Mutating a nanobody against a bacterial DUF4143 domain-containing protein

This site on a bacterial DUF4143 domain-containing protein poses a mixed chemical problem. An exposed strand offers backbone hydrogen bonds amid acidic, basic and aliphatic side chains, while a neighboring helix presents an arginine beside a tryptophan. A binder has to accommodate charge and nonpolar surface side by side.

Target sequence: MRHLRTRGDLREIDLIVERGDRRVVAIEVKLTQRVDDADVRNLRWLAATIGDDLLDAVVVTTGRTAYRRRDGIAVVPAALLGP

Starting nanobody: QVQLVESGGGLAKPGGSLRLSCVATGTITGIGFMGWYRQAPGKDRELVAEIDSAGRATYADSVKGRFTISRDDAKNAVYLQMSDLKSEDTAVYYCNIDDYELTPHKLRIRTYWGQGTRVTVSS

The predicted pose of the binder on its target:
Amino acid sequence: MRHLRTRGDLREIDLIVERGDRRVVAIEVKLTQRVDDADVRNLRWLAATIGDDLLDAVVVTTGRTAYRRRDGIAVVPAALLGP
Amino acid sequence: QVQLVESGGGLAKPGGSLRLSCVATGTITGIGFMGWYRQAPGKDRELVAEIDSAGRATYADSVKGRFTISRDDAKNAVYLQMSDLKSEDTAVYYCNIDDYELTPHKLRIRTYWGQGTRVTVSS
């Protein structure tokens, strides 16, 4: 399911539908080891726009550590997602 | 296809004012963020101000209190009112937009940039 779009003019965030309801998990891939507020502004916009239909928001990174940001967005290294 | 046209740049004296305008034309789905960046000779492009679809603005520290960003969604336009201009404000100013397309499976974000408008502040 990976969309790795590293070009500066088009970015895509995949929305994965859970078990046939309308709620989704949003996944954005970033070519960065550290995630700042600018890196997640699209996920924050999405959360504000679709509200409770967003089950979780995840940014996939080139870093080494998985953690949860203060705003609730999960940061997950690409290496942990595996095949 | 989207094109951005900046205008309003030029020469100003310290303490003066300029108003930059940027109008987006073409096939636009939904503009989420609009912003102004600047690039002085020999420096990296930097954010000056941005404004989201709810009208919330964020400013670089160097321009807070002197510059005001605004948007007019009926015209697909973003503006930068620059007051109390200083020589360090001399740069080429670029507008950009993020055009958002939300579908059941994806959020697509397309970033478009204008060609730039030159602002020169000199005594």

Numbering runs sequentially along each chain, without an antibody scheme. In the starting model, the binder's CDR3 loop pairs with the target strand from Asp9 to Leu15 and also reaches the helix. Nothing here is measured in a lab: the structures are predictions, and each effect is judged from the computed interface. Every candidate is compared with the parent sequence, the best design so far.

1. Y100I reduces predicted binding. Binder Tyr100 hydrogen-bonds to target Asn42 and rests against Trp45, whereas the candidate cannot be placed reliably. Isoleucine is shorter and branches next to the backbone, a shape that may fit poorly against the tryptophan.

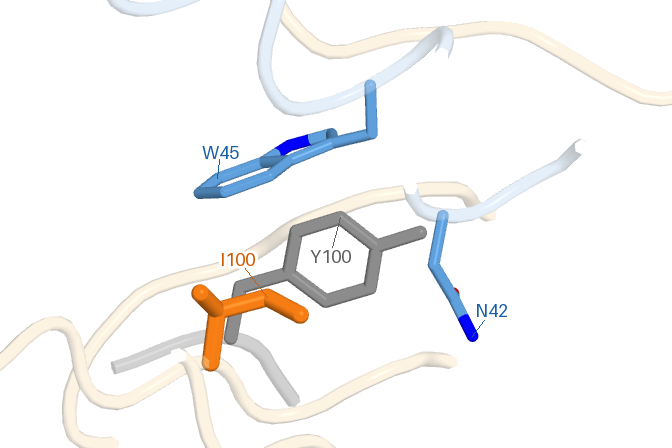
Y100I, with the old side chain in gray, the new one in orange, and target Asn42 and Trp45 in blue. These views use one predicted model apiece and draw its polar contacts as dashes; some don't hold up in repeat predictions, and the text doesn't count them.

2. With K106Y, computed binding goes down sharply. Binder Lys106 lies against target Glu12 and forms a salt bridge with it. The candidate has no dependable pose, but a rigid, neutral ring is plausibly a poor substitute for a flexible cation beside this acid.

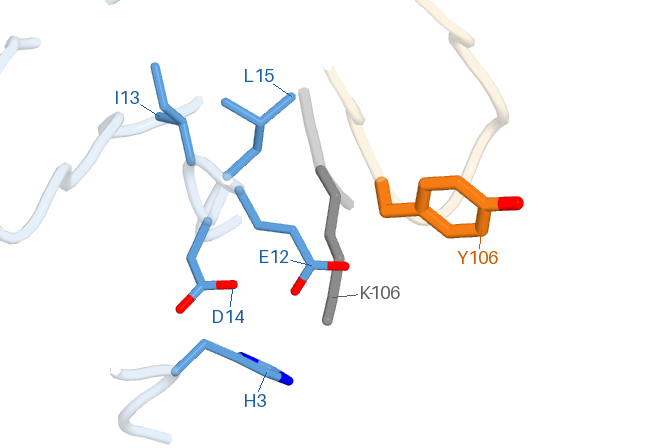
K106Y overlaid on the parent's pose, near target Glu12, Ile13, Asp14 and Leu15.

3. D98E+R110E is a far poorer predicted binder. In the parent, Asp98 forms salt bridges with target Arg11 and Arg41, and binder Arg110 leans on target Leu10. The new contacts are uncertain. Either the longer acid at 98 or the charge reversal at 110 could be responsible.

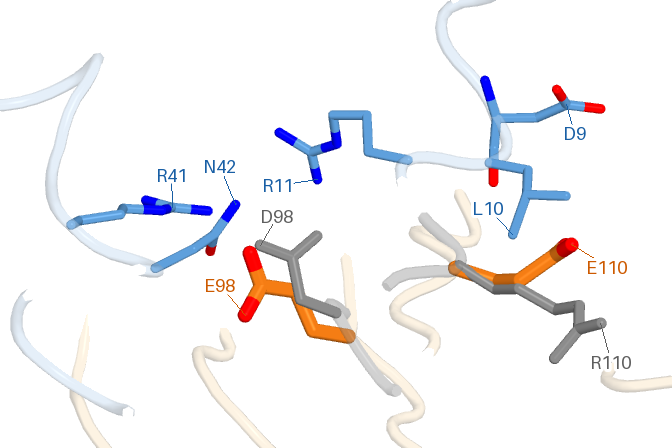
D98E+R110E overlaid on the parent's pose, with target Asp9, Leu10, Arg11 and Arg41.

4. L107E makes predicted binding much weaker. Binder Leu107 pairs its backbone with target Ile13 and sets its side chain against Ile13 and Trp45. No trustworthy pose emerges for glutamate, whose charge is probably costly to bury on this nonpolar patch.

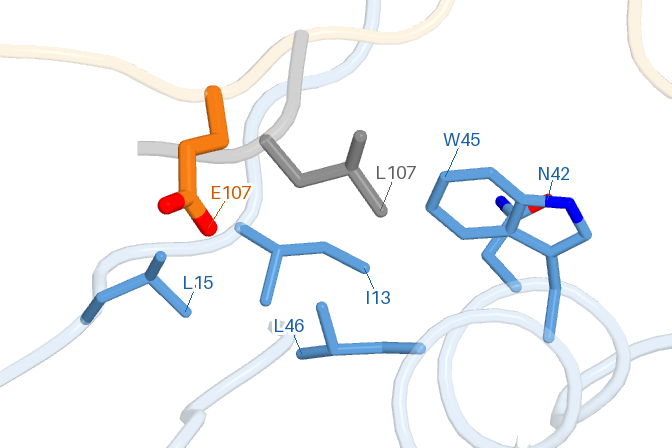
L107E superimposed on the parent's pose, among target Ile13, Leu15, Trp45 and Leu46.

5. H105W leaves predicted binding essentially unchanged, and the parent sequence stays. Histidine and tryptophan both make a main-chain hydrogen bond to the backbone of target Leu15. That contact needs no particular side chain, which may explain the tolerance.

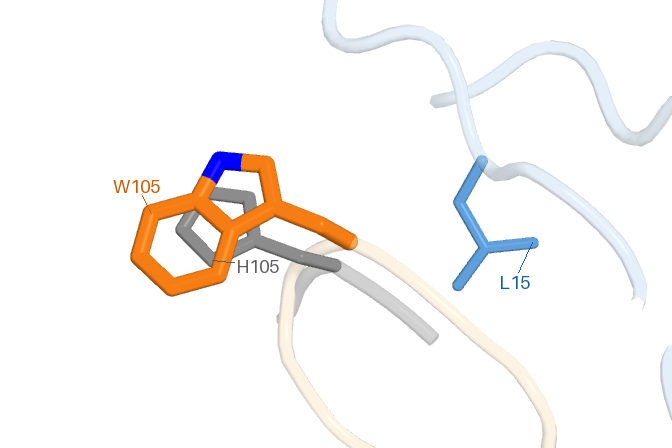
H105W beside target Leu15.

6. D98I+K106R is computed to be unfavorable. The binder adopts a different pose. Its residue 98 exchanges salt bridges to target Arg11 and Arg41 for packing on Trp45, while its residue 106 leaves target Glu12 and only grazes Leu15. Lost charge pairing is a likely cost, though the two mutations' effects cannot be separated.

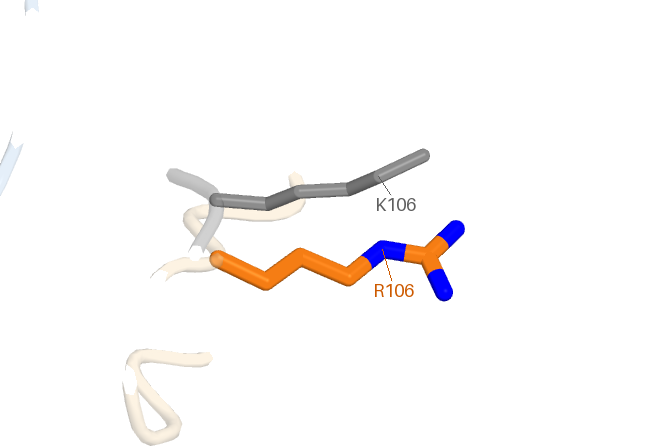
K106R, with the parent binder laid onto the candidate's pose.

7. Predicted binding is about the same with P104L, which is not kept. Binder Pro104 only brushes target Leu15, Val17 and Val24, and leucine similarly skims the first two. Elsewhere, binder Tyr100 gains packing on target Asn42 and binder Lys106 gains a salt bridge to target Asp14, with no evident net benefit.

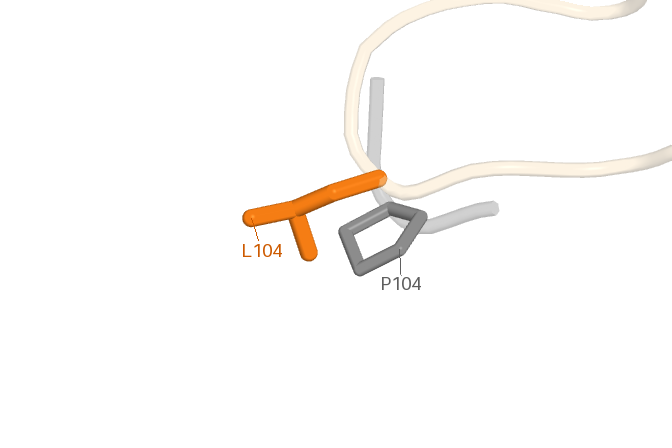
P104L in close-up, with no target residue near enough to draw.

8. For L107I+I109E, predicted binding is greatly reduced. Both original binder residues pair with the target strand's backbone, with Leu107 covering target Ile13 and Trp45, and Ile109 covering target Arg11, Ile13 and Asn42. The candidate's placement is unreliable. A charge beside Ile13 is a reasonable suspect, but the altered branching at 107 may also matter.

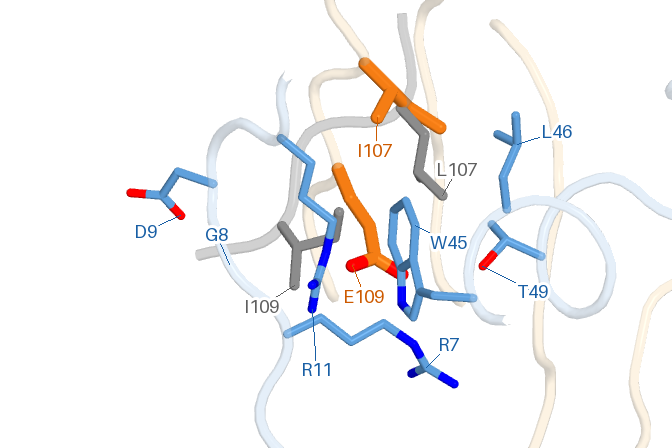
L107I+I109E with target residues including Asp9, Arg11, Trp45 and Leu46.

9. Y100I+P104H gives much weaker predicted binding. The contacts of binder Tyr100 with target Asn42 and Trp45 give way to an uncertain pose. Y100I is already unfavorable alone, and the larger drop suggests that histidine in place of the loop's proline adds a cost.

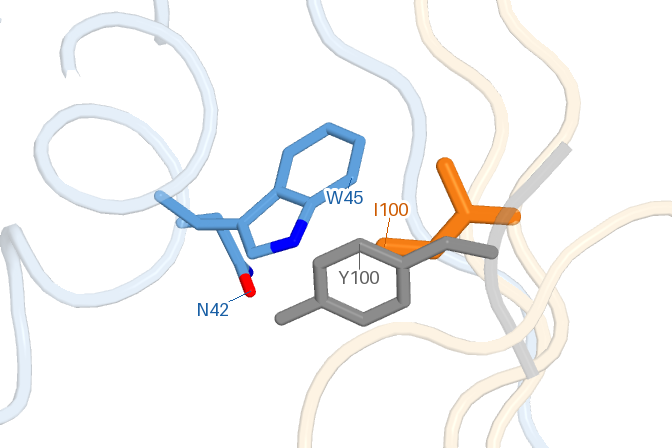
The Y100I mutation of this pair, beside target Asn42 and Trp45.

10. Computed binding goes down steeply with L107D. Binder Leu107 sits on target Ile13 and Trp45, while the aspartate version finds no convincing placement. As with glutamate, the likely problem is a carboxylate where the target offers hydrophobic surface.

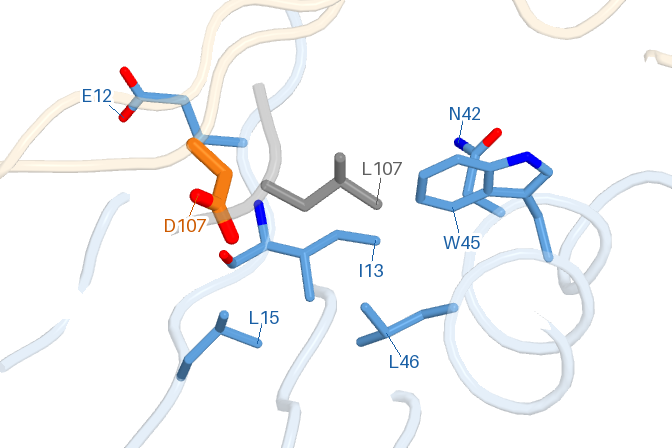
L107D laid onto the parent's pose, near target Ile13, Asn42, Trp45 and Leu46.

11. D98T is computed to be strongly unfavorable. Threonine cannot reproduce the salt bridges from binder Asp98 to target Arg11 and Arg41, and its own contacts are unresolved. This single mutation suggests that negative charge between the arginines matters.

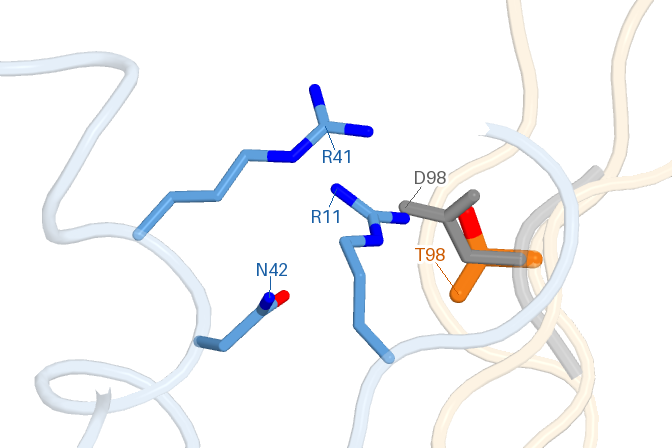
D98T overlaid on the parent's pose, with target Arg11, Arg41 and Asn42.

12. After R108K, predicted binding is effectively unchanged, so arginine stays. Lysine still lies against target Glu12 but lacks the salt bridge that binder Arg108 makes. Binder Lys106 meanwhile gains one to target Asp14, which may compensate.

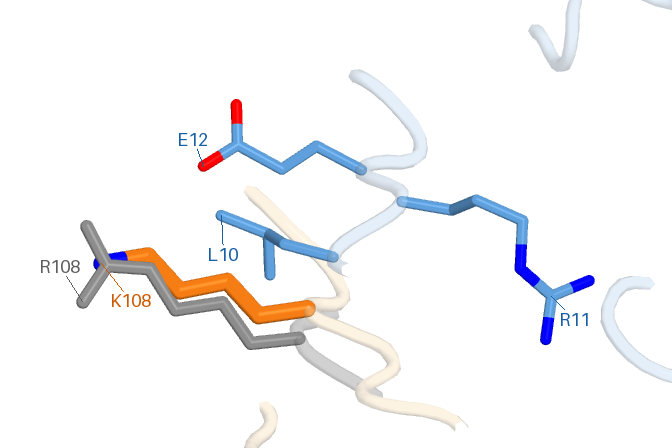
R108K alongside target Leu10, Arg11 and Glu12.

13. D98Q is a poorer predicted binder. A neutral amide replaces the carboxylate that engages target Arg11 and Arg41, and the resulting pose is doubtful. Charge again seems important, although the contacts do not explain why glutamine costs less than threonine.

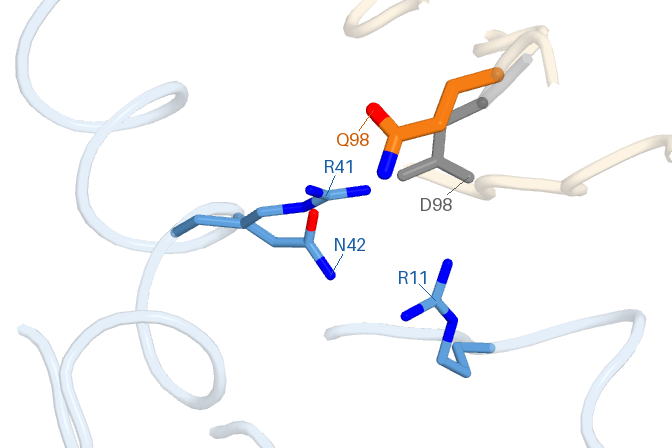
D98Q superimposed on the parent's pose, near target Arg11, Arg41 and Asn42.

14. I109Y reduces predicted binding by a wide margin. Binder Ile109 fits among target Arg11, Ile13 and Asn42 while bonding to the Arg11 backbone. The tyrosine candidate cannot be positioned with confidence. Its ring may be too large for a space suited to a compact aliphatic group.

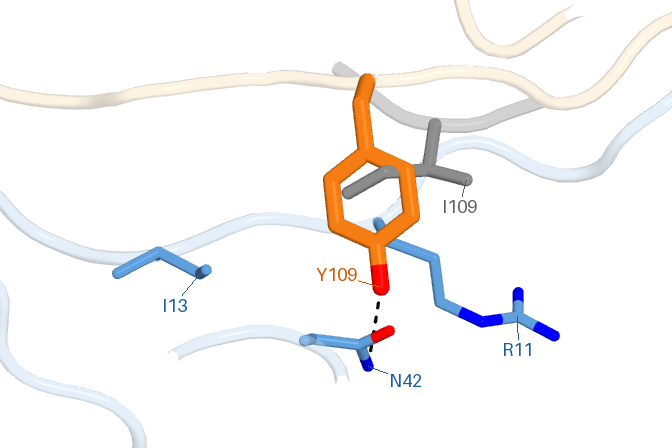
I109Y laid onto the parent's pose, among target Arg11, Ile13 and Asn42.

15. Predicted binding is far weaker for L102W+L107Y. Binder Leu102 touches target Leu46, and binder Leu107 covers target Ile13 and Trp45. No reliable contacts are available for their replacements. Larger rings may crowd the helix, but neither mutation can be blamed individually.

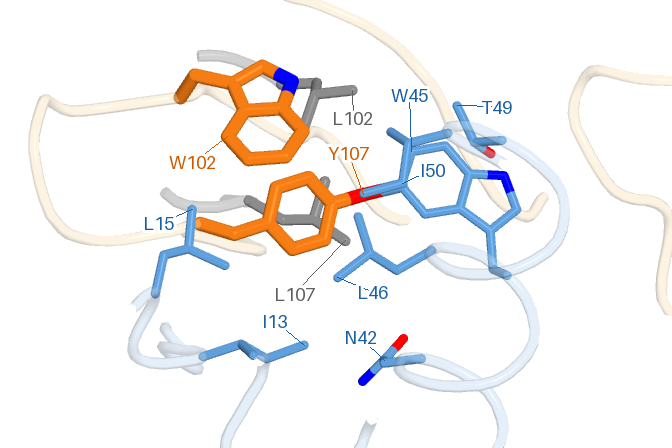
L102W+L107Y overlaid on the parent's pose, with target Ile13, Trp45, Leu46 and Ile50.

16. Y100M+H105S greatly improves predicted binding and becomes the parent sequence. Binder Met100 gives up tyrosine's hydrogen bond to target Asn42 but stays against Trp45, and binder Ser105 keeps the backbone bond to target Leu15. Elsewhere, binder Glu50 gains packing on target Arg41, binder Ser53 a hydrogen bond to target Trp45, and binder Lys106 a salt bridge to target Asp14. Flexible, unbranched methionine may adapt to the tryptophan better than tyrosine or isoleucine, but neither mutation is tested alone, so the credit belongs to the pair.

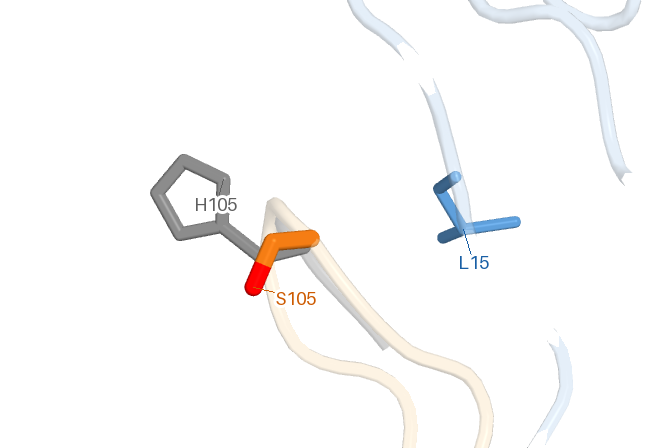
The H105S mutation of this pair, beside target Leu15.

17. With S53D added to the new parent, computed binding goes up, and the mutation is kept. Both serine and aspartate at this CDR2 position hydrogen-bond to target Trp45, so the contacts alone do not explain the gain. A carboxylate may be a stronger acceptor for the indole NH, and may also suit a helix that carries target Arg41.

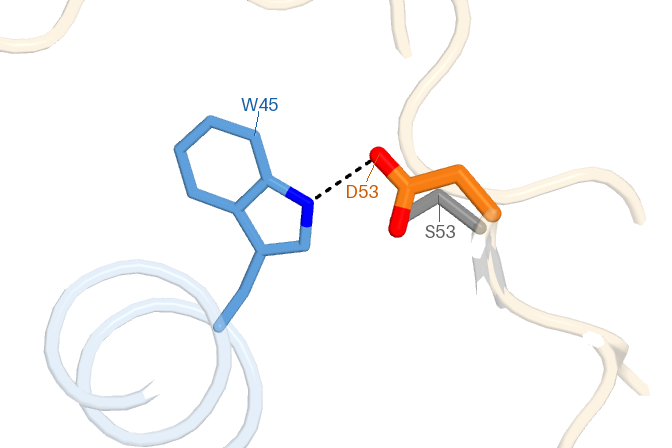
S53D beside target Trp45.

The best design overall is S53D+Y100M+H105S, a far better predicted binder than the starting nanobody, with a confidently modelled interface.

Final sequence: QVQLVESGGGLAKPGGSLRLSCVATGTITGIGFMGWYRQAPGKDRELVAEIDDAGRATYADSVKGRFTISRDDAKNAVYLQMSDLKSEDTAVYYCNIDDMELTPSKLRIRTYWGQGTRVTVSS

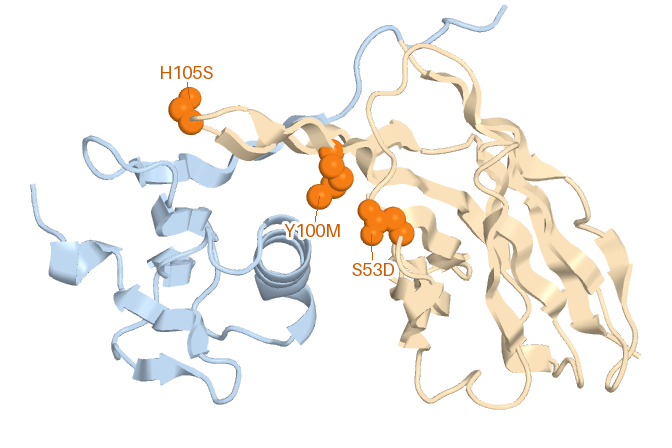
The whole final complex, with the target in pale blue, the binder in pale orange, and side chains that differ from the start as orange spheres.

Against this target, the predictions favor a CDR3 that pairs with the exposed strand through the backbones of binder residues 105, 107, 109 and 111. They favor leucine at 107 and isoleucine at 109 to cover target Ile13 and the adjoining helix. Around this nonpolar center, binder Asp98 pairs with target Arg11 and Arg41, binder Glu50 with target Arg41, and binder Lys106 and Arg108 with the strand's acidic side chains. Target Trp45 is best served by aspartate at binder position 53 and methionine at 100, the latter tested only with serine at 105.

The predictions tolerate leucine at binder position 104, tryptophan at 105 and lysine at 108. They argue against an acid at 107, a neutral residue at 98, tyrosine at 106 or 109, and isoleucine at 100.